User: Which surface of the target does this nanobody cover? The target is peptide deformylase from the Microgenomates group.

Target: MKKIITVPHKTLRTVATDLQKSSGSSFLMQELQNALRNSNPKGAGLALPQIDSSFRGFSVFLSAEENALDTTRPSSRKQDVQMKSFINPKIVDVPSEKTFGPDSEDPILEGCLSIPTIYGPVPRFAWLRLSYLDLNFTAHEETFYGFYARVIQHEYDHLEGILFTDYSLRLELPLYQLDNGKMNSIPLDIVKTW

Starting nanobody: DVQLVESGGGLVQAGGSLGLSCAASGTTFEDYIVGWYRQAPGKQREMVATSISDGELYYADSAKGRFTISRDNAKNTVYLQMNSLKPEDTAVYYCNYIELIPDMYVRLYWGQGTQVTVSS

The predicted pose of the binder on its target:
Amino acid sequence: MKKIITVPHKTLRTVATDLQKSSGSSFLMQELQNALRNSNPKGAGLALPQIDSSFRGFSVFLSAEENALDTTRPSSRKQDVQMKSFINPKIVDVPSEKTFGPDSEDPILEGCLSIPTIYGPVPRFAWLRLSYLDLNFTAHEETFYGFYARVIQHEYDHLEGILFTDYSLRLELPLYQLDNGKMNSIPLDIVKTW
Amino acid sequence: DVQLVESGGGLVQAGGSLGLSCAASGTTFEDYIVGWYRQAPGKQREMVATSISDGELYYADSAKGRFTISRDNAKNTVYLQMNSLKPEDTAVYYCNYIELIPDMYVRLYWGQGTQVTVSS
Repeated sequence: MKKIITVPHKTLRTVATDLQKSSGSSFLMQELQNALRNSNPKGAGLALPQIDSSFRGFSVFLSAEENALDTTRPSSRKQDVQMKSFINPKIVDVPSEKTFGPDSEDPILEGCLSIPTIYGPVPRFAWLRLSYLDLNFTAHEETFYGFYARVIQHEYDHLEGILFTDYSLRLELPLYQLDNGKMNSIPLDIVKTW
Repeated sequence: DVQLVESGGGLVQAGGSLGLSCAASGTTFEDYIVGWYRQAPGKQREMVATSISDGELYYADSAKGRFTISRDNAKNTVYLQMNSLKPEDTAVYYCNYIELIPDMYVRLYWGQGTQVTVSS
């Protein structure tokens, strides 16, 4: 129903504002969940700015298995993924250091539904403590780990107008384009306009 | 713990053939993009062939008509059959497994490489 917007787009660069409890915000979060559930390629998360809405909300579509510090691989079998939504989130605690994943020799490469075909390593905290509201606007504070934490940080950045390629440019990290099974390095200059 | 082991490299005369294989250790990898890349001295690593599935194969122009990629998902093994070899094919050949994590995340795995030398 709602389209996922892609770079360049002003809304992806706008710092989002808090949602207020209303039938409108409930509908907006439902539209976000539908866009994530029906995304192609399938996304692990989606933030409201990615459907052209500058409000502080995101959803993830992950299994509980991925909420662990040592998530060295996704399941080779089908996973029981579950939708979880976060309204007005705030990061309240993180460790001192970032990682590229549980094994530094096998970094996780991030992609983004708003930056199609582009992947790259991104340093993220291995865990975070997050305060947020659920879909009923009930407050929670919860610690997330591993891949689950990585996805949350990716989506949280969208609420700040931050794209993962900003880390690539600032830290001179490689970027790749995956096109029909072909993985090519790409120059960092192309992301300066995104 | 994923490990990729290439084999089948060696010295061959121009016009000859070689078959490379790359075995992955771990659980089933049938959903991976698999491929062969090569790197000649002083050059950047380049794609030779990739396979998304048995029906979706991609080849570099330099490999089309001479090289065939195939995969055996039961053995977690990818193959590269190289025919009509030329001295320009001399390179270290690397297998590559790309794990498409559902949700727009990727994990790359590279083998250690196997040398192919084509003498004139």

Expert: Its CDR3 loop lies in a cleft lined by target Pro41 to Ala44, Ile108 to Leu113, and Phe147. CDR1, CDR2 and framework residues cover target Leu178 to Met183. Numbering is sequential along each chain, not by an antibody scheme. All structures and binding effects here are computed, not measured.

User: The first trial puts tyrosine in place of Arg107, a CDR3 residue that touches target Arg73 and hydrogen-bonds to the Thr72 backbone. What happens?

Expert: Predicted binding is stronger, so this becomes the baseline, the design that further replacements build on. Tyr107 keeps both contacts and adds target Pro107 and Ile108. The ring probably suits those nonpolar neighbours, and it removes a positive charge beside target Arg73.

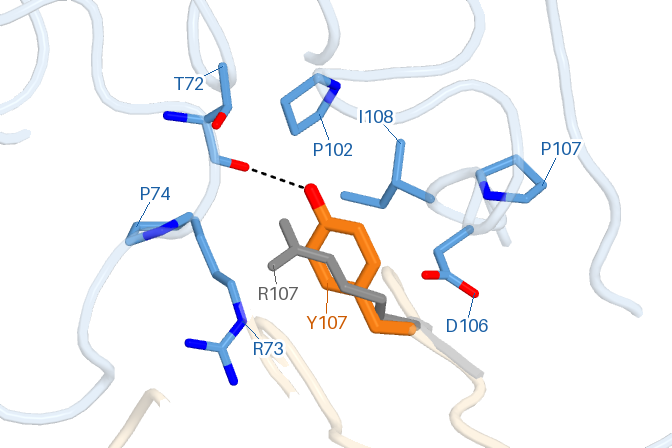
Tyrosine (orange) in place of binder Arg107 (gray), with target residues including Arg73, Pro107 and Ile108 in blue. These views use one predicted model apiece and draw its polar contacts as dashes; the text counts only contacts that most of the models share.

User: What about glutamate in place of Thr27, aspartate in place of Phe29 and phenylalanine in place of Val106? In CDR1, Thr27 hydrogen-bonds to target Arg73, which Phe29 grazes. In CDR3, Val106 pairs backbones with target Leu109 and contacts Leu109, Tyr119 and Met183.

Expert: Computed binding goes down, and the baseline stays. Neither acid forms a salt bridge: Glu27 only brushes target Arg73, and Asp29 target Ser76. Phe106 keeps the backbone pairing but trades target Met183 for Leu178. The lost hydrogen bond or the bulkier ring could be responsible.

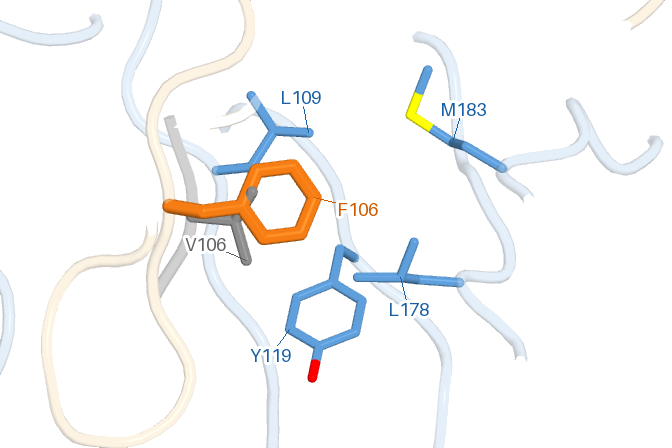
Phenylalanine in place of binder Val106, with target Leu109, Tyr119, Leu178 and Met183.

User: Next come asparagine in place of Tyr58, isoleucine in place of Tyr105 and glutamate in place of Tyr107. Tyr58, in CDR2, touches target Asn180. Tyr105 sits among target Ala44, Ile108, Glu110, Phe147, Arg150 and Val151, and Tyr107 against target Arg73, Pro107 and Ile108.

Expert: Predicted binding is far weaker, and the set is dropped. No reliable pose emerges, so the new contacts are unknown. Removing three rings plausibly strips away much packing, but no single replacement can be blamed.

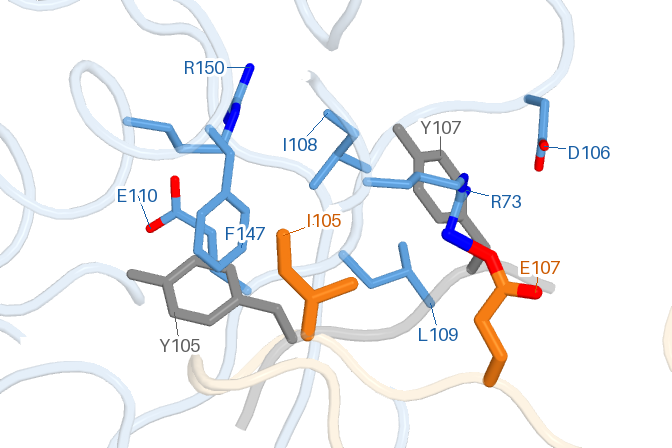
Isoleucine in place of binder Tyr105 and glutamate in place of Tyr107, near target Arg73, Ile108 and Phe147.

User: And isoleucine alone in place of Val106, which rests on target Leu109, Tyr119 and Met183?

Expert: Computed binding goes up, and Ile106 joins the baseline. It retains the backbone pairing and its contacts with target Leu109 and Tyr119, though not Met183. Elsewhere, hydrogen bonds both form and break, so contacts alone do not explain the gain. Isoleucine may add nonpolar surface while keeping valine's beta branching, which favors an extended backbone.

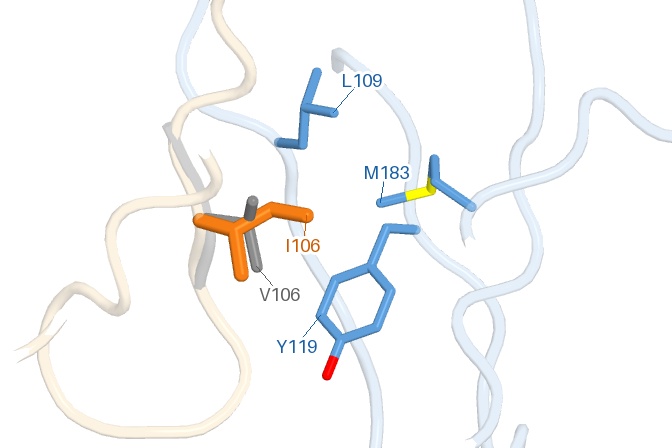
Isoleucine in place of binder Val106, with target Leu109, Tyr119 and Met183.

User: How does phenylalanine fare in place of Tyr105, in the pocket around target Phe147?

Expert: Predicted binding is about the same, so tyrosine stays. Phe105 loses target Ala44 but holds the rest of the pocket, suggesting that the hydroxyl contributes little.

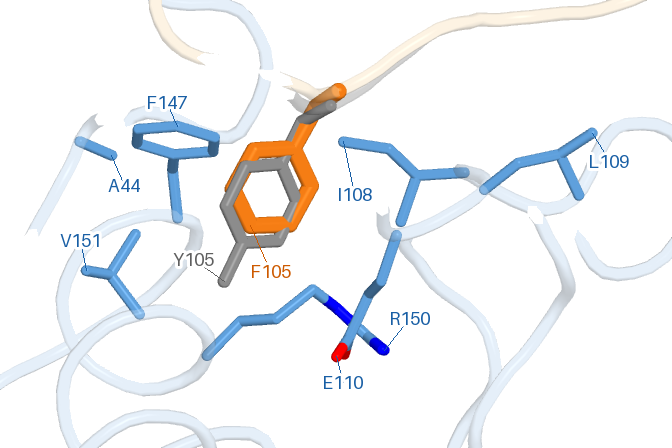
Phenylalanine in place of binder Tyr105, among target Ala44, Ile108, Phe147 and Arg150.

User: Take aspartate in place of Tyr105 in that pocket, asparagine in place of Tyr107 and phenylalanine in place of Tyr109. Tyr107 now touches target Arg73 and Asp106 to Ile108, while Tyr109 hydrogen-bonds to target Arg73 and meets Asp106.

Expert: Computed binding goes down sharply, leaving the baseline as it is. The nanobody cannot be placed with confidence. Burying a charge near target Glu110 may be costly, as may losing the ring at binder position 107 or the hydroxyl at 109.

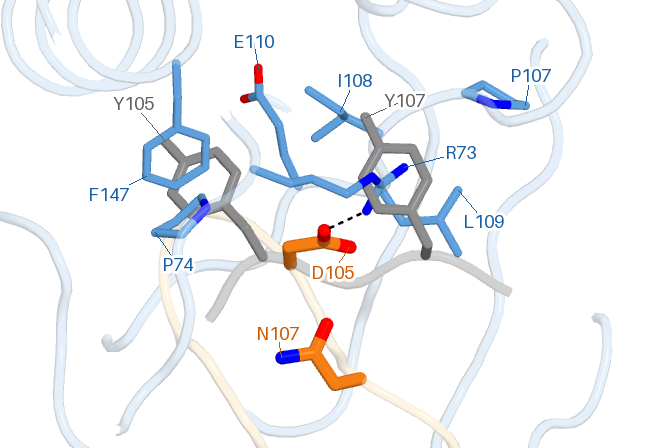
Aspartate in place of binder Tyr105 and asparagine in place of Tyr107, near target Arg73, Glu110 and Phe147.

User: What follows from asparagine in place of Tyr58, tryptophan in place of Ile101 and alanine in place of Tyr105? Tyr58 meets target Asn180, Ile101 touches target Pro74, Ile108 and Phe147, and Tyr105 fills its pocket.

Expert: Much weaker predicted binding, so none is kept. The modelled arrangement is too uncertain to show contacts. Alanine probably leaves the pocket empty and tryptophan may crowd its neighbours, although the effects cannot be separated.

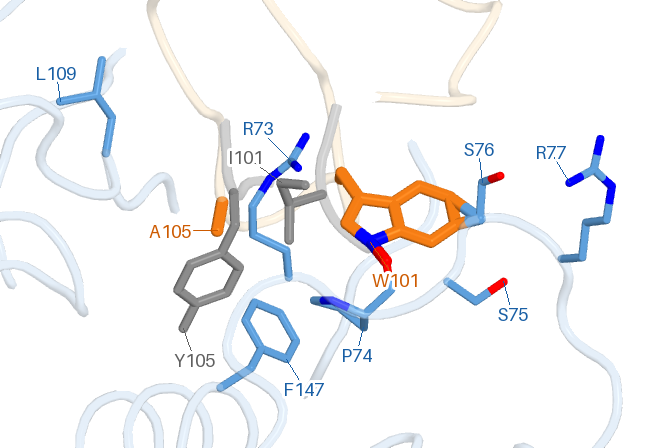
Alanine in place of binder Tyr105 and tryptophan in place of Ile101, near target Pro74, Arg77 and Phe147.

User: Another trial has glutamine in place of Thr50, leucine in place of Ile106 and lysine in place of Tyr109. Thr50, in CDR2, touches target Gly181; Ile106, target Leu109 and Tyr119; and Tyr109, target Arg73 and Asp106.

Expert: The baseline holds, as computed binding goes down a long way. Yet Gln50 hydrogen-bonds to the target Met183 backbone, Leu106 keeps isoleucine's partners, and Lys109 forms a salt bridge with target Asp106. The hydrogen bond to target Arg73 disappears, as does binder Ile101's contact with target Phe147. These changes do not clearly explain so large a drop; losing beta branching at binder position 106 might contribute.

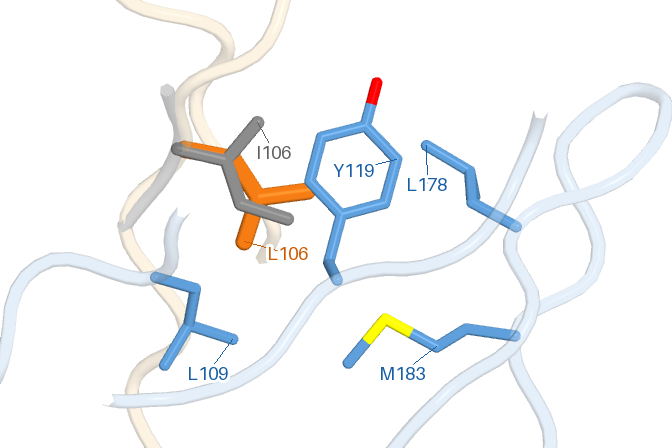
Leucine in place of binder Ile106, with target Leu109, Tyr119, Leu178 and Met183.

User: Consider tyrosine in place of Ile106, glutamate in place of Tyr107 and valine in place of Tyr109. Together the old residues cover target Arg73, Asp106 to Leu109, and Tyr119.

Expert: Predicted binding is much weaker, and the set is discarded. Without a dependable pose the cause is uncertain, but glutamate may be repelled by target Asp106, and valine's side chain cannot hydrogen-bond to target Arg73.

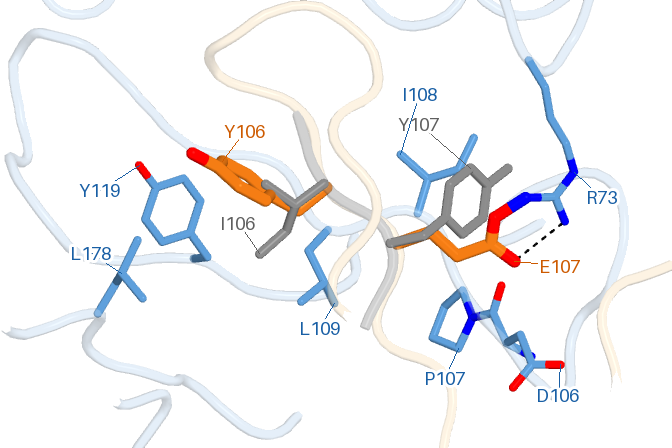
Tyrosine in place of binder Ile106 and glutamate in place of Tyr107, near target Asp106, Leu109 and Tyr119.

User: Suppose tyrosine in place of Ile106 comes with leucine in place of Tyr107 and phenylalanine in place of Leu108. The first two line that same stretch, and Leu108 touches target Leu109, Tyr176 and Met183.

Expert: Computed binding goes down steeply, with no trustworthy placement, and the baseline is unchanged. Rings may be too bulky at binder positions 106 and 108, while leucine may cover less than tyrosine at 107.

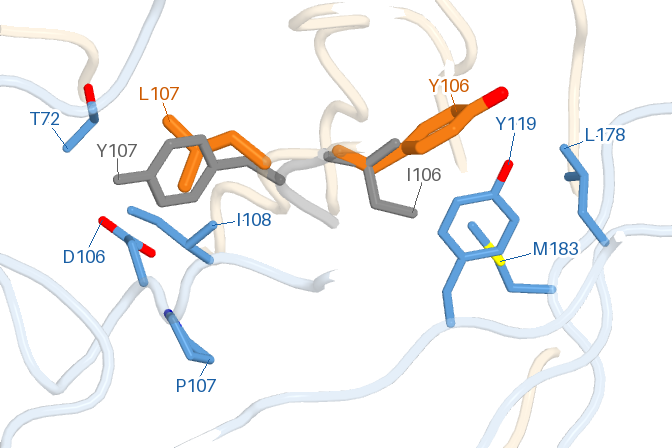
Tyrosine in place of binder Ile106 and leucine in place of Tyr107, near target Pro107, Ile108 and Tyr119.

User: What about phenylalanine in place of Leu100, threonine in place of Pro102 and phenylalanine in place of Met104, all in CDR3? Leu100 has no lasting contact, Pro102 touches target Pro74, and Met104 lies against target Pro41 and Gly111 to Leu113, pairing backbones with Gly111.

Expert: Predicted binding is stronger, and all three enter the baseline. Phe100 reaches target Arg77 and Leu178, and its backbone hydrogen-bonds to target Ser76. Thr102 meets target Phe147. Phe104 keeps methionine's contacts and adds target Lys42 and Gly43. Binder Ile101 also gains a backbone pairing with target Arg77. Broader packing and a loop freed from proline may both help, but the credit belongs to the set.

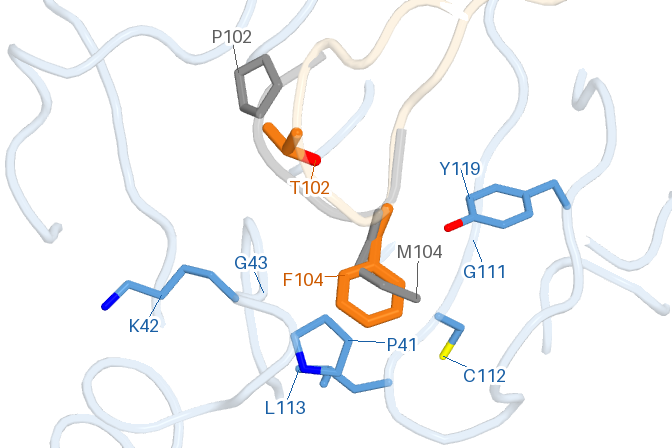
Phenylalanine in place of binder Met104 and threonine in place of Pro102, with target Pro41 to Gly43 and Gly111 to Leu113.

User: In CDR1, what does tyrosine do in place of Asp31, which forms a salt bridge with target Arg77?

Expert: Computed binding hardly moves, and aspartate stays. Tyr31 still touches target Arg77, but the salt bridge goes, as does binder Phe100's contact with that arginine. Perhaps the ring compensates, or the bridge is worth little.

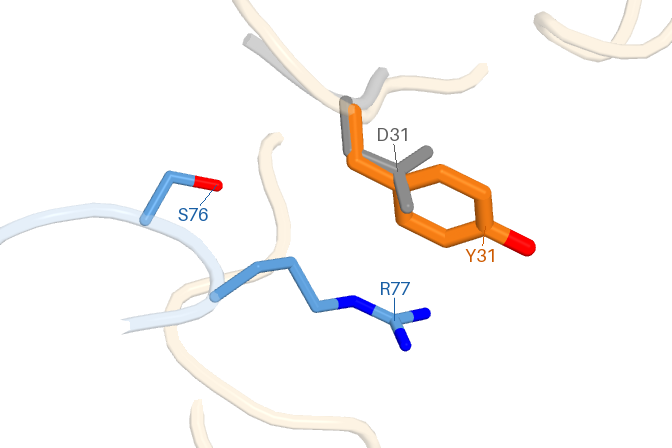
Tyrosine in place of binder Asp31, beside target Ser76 and Arg77.

User: And alanine in place of Val34, a CDR1 residue without a consistent target contact?

Expert: Predicted binding is essentially unchanged, so valine remains. Alanine does not engage the target either, which probably explains why.

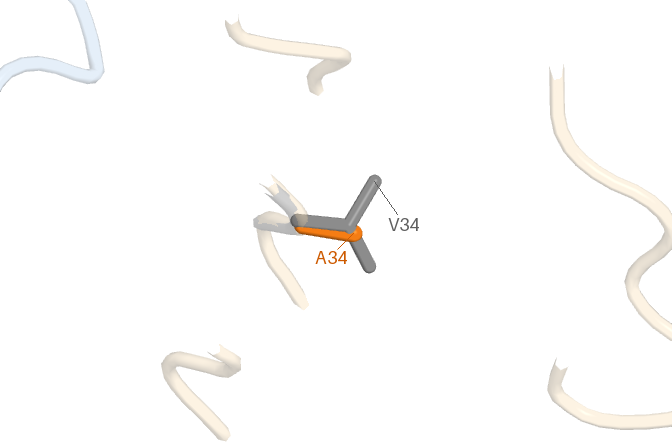
Alanine in place of binder Val34, with no target residue near enough to draw.

User: How about tryptophan in place of Phe104, which lies between target Pro41 to Gly43 and Gly111 to Leu113?

Expert: Computed binding stays about level, and the baseline keeps phenylalanine. Trp104 hydrogen-bonds to the target Pro41 backbone and reaches Pro116, but loses Lys42. Binder Asp103 also loses its hydrogen bond to that lysine, so gains and losses may cancel.

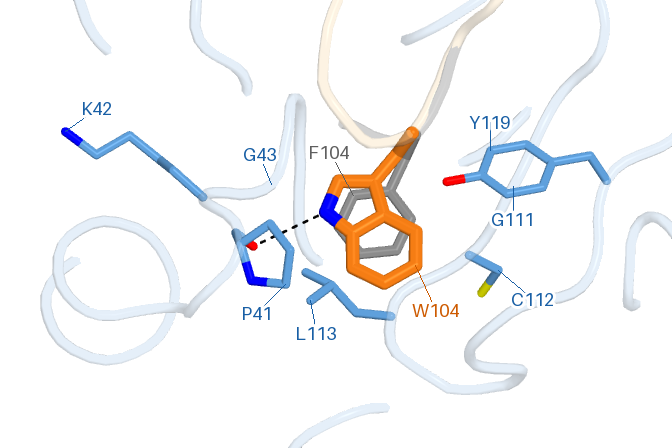
Tryptophan in place of binder Phe104, with target Pro41, Lys42, Gly111 and Leu113.

User: And leucine in place of Phe104, between those same target loops?

Expert: There is little change in predicted binding, and phenylalanine stays. Leu104 gives up target Lys42 and Gly43 but keeps the other contacts, including the backbone pairing. This site seems to accept hydrophobic side chains of several sizes.

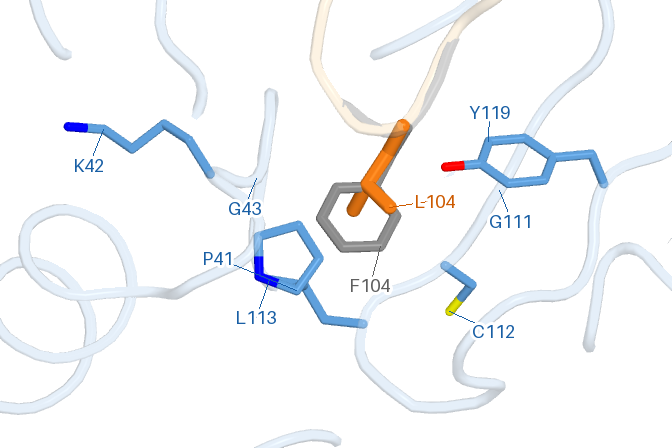
Leucine in place of binder Phe104, with target Pro41, Gly111, Cys112 and Leu113.

User: Which design comes out best overall?

Expert: The baseline carrying Phe100, Thr102, Phe104, Ile106 and Tyr107. Its predicted binding is far stronger than the starting nanobody's, and its interface is modelled with confidence.

Final nanobody: DVQLVESGGGLVQAGGSLGLSCAASGTTFEDYIVGWYRQAPGKQREMVATSISDGELYYADSAKGRFTISRDNAKNTVYLQMNSLKPEDTAVYYCNYIEFITDFYIYLYWGQGTQVTVSS

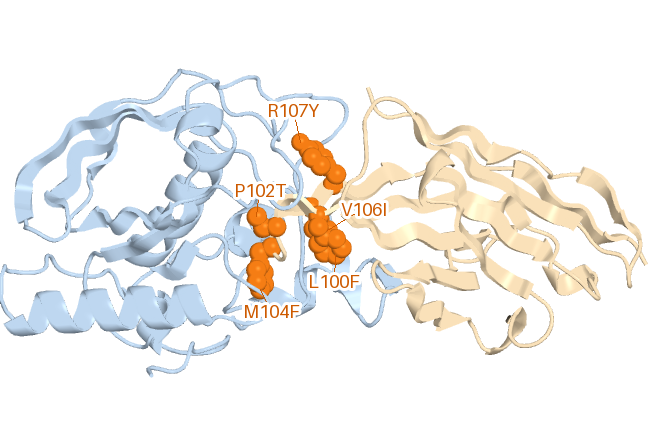
The final complex, with the target pale blue, the binder pale orange and side chains that differ from the start as orange spheres.

User: What does this target want from a binder?

Expert: The predictions favor a CDR3 that pairs backbones with target Arg77, Leu109 and Gly111 while filling the cleft with nonpolar side chains. On the binder, that means a sizeable hydrophobic residue at 104, tyrosine or phenylalanine at 105, isoleucine over valine at 106, and tyrosine over arginine at 107. Phe100, Thr102 and Phe104 are favored as a group. Ile101, Leu108 and Tyr109 seem worth keeping, though none is varied alone.

The predictions disfavor combinations that remove the rings at 105 or 107, especially for acids, or put leucine or an aromatic residue at 106. Those warnings all come from grouped replacements, so each position's share is uncertain.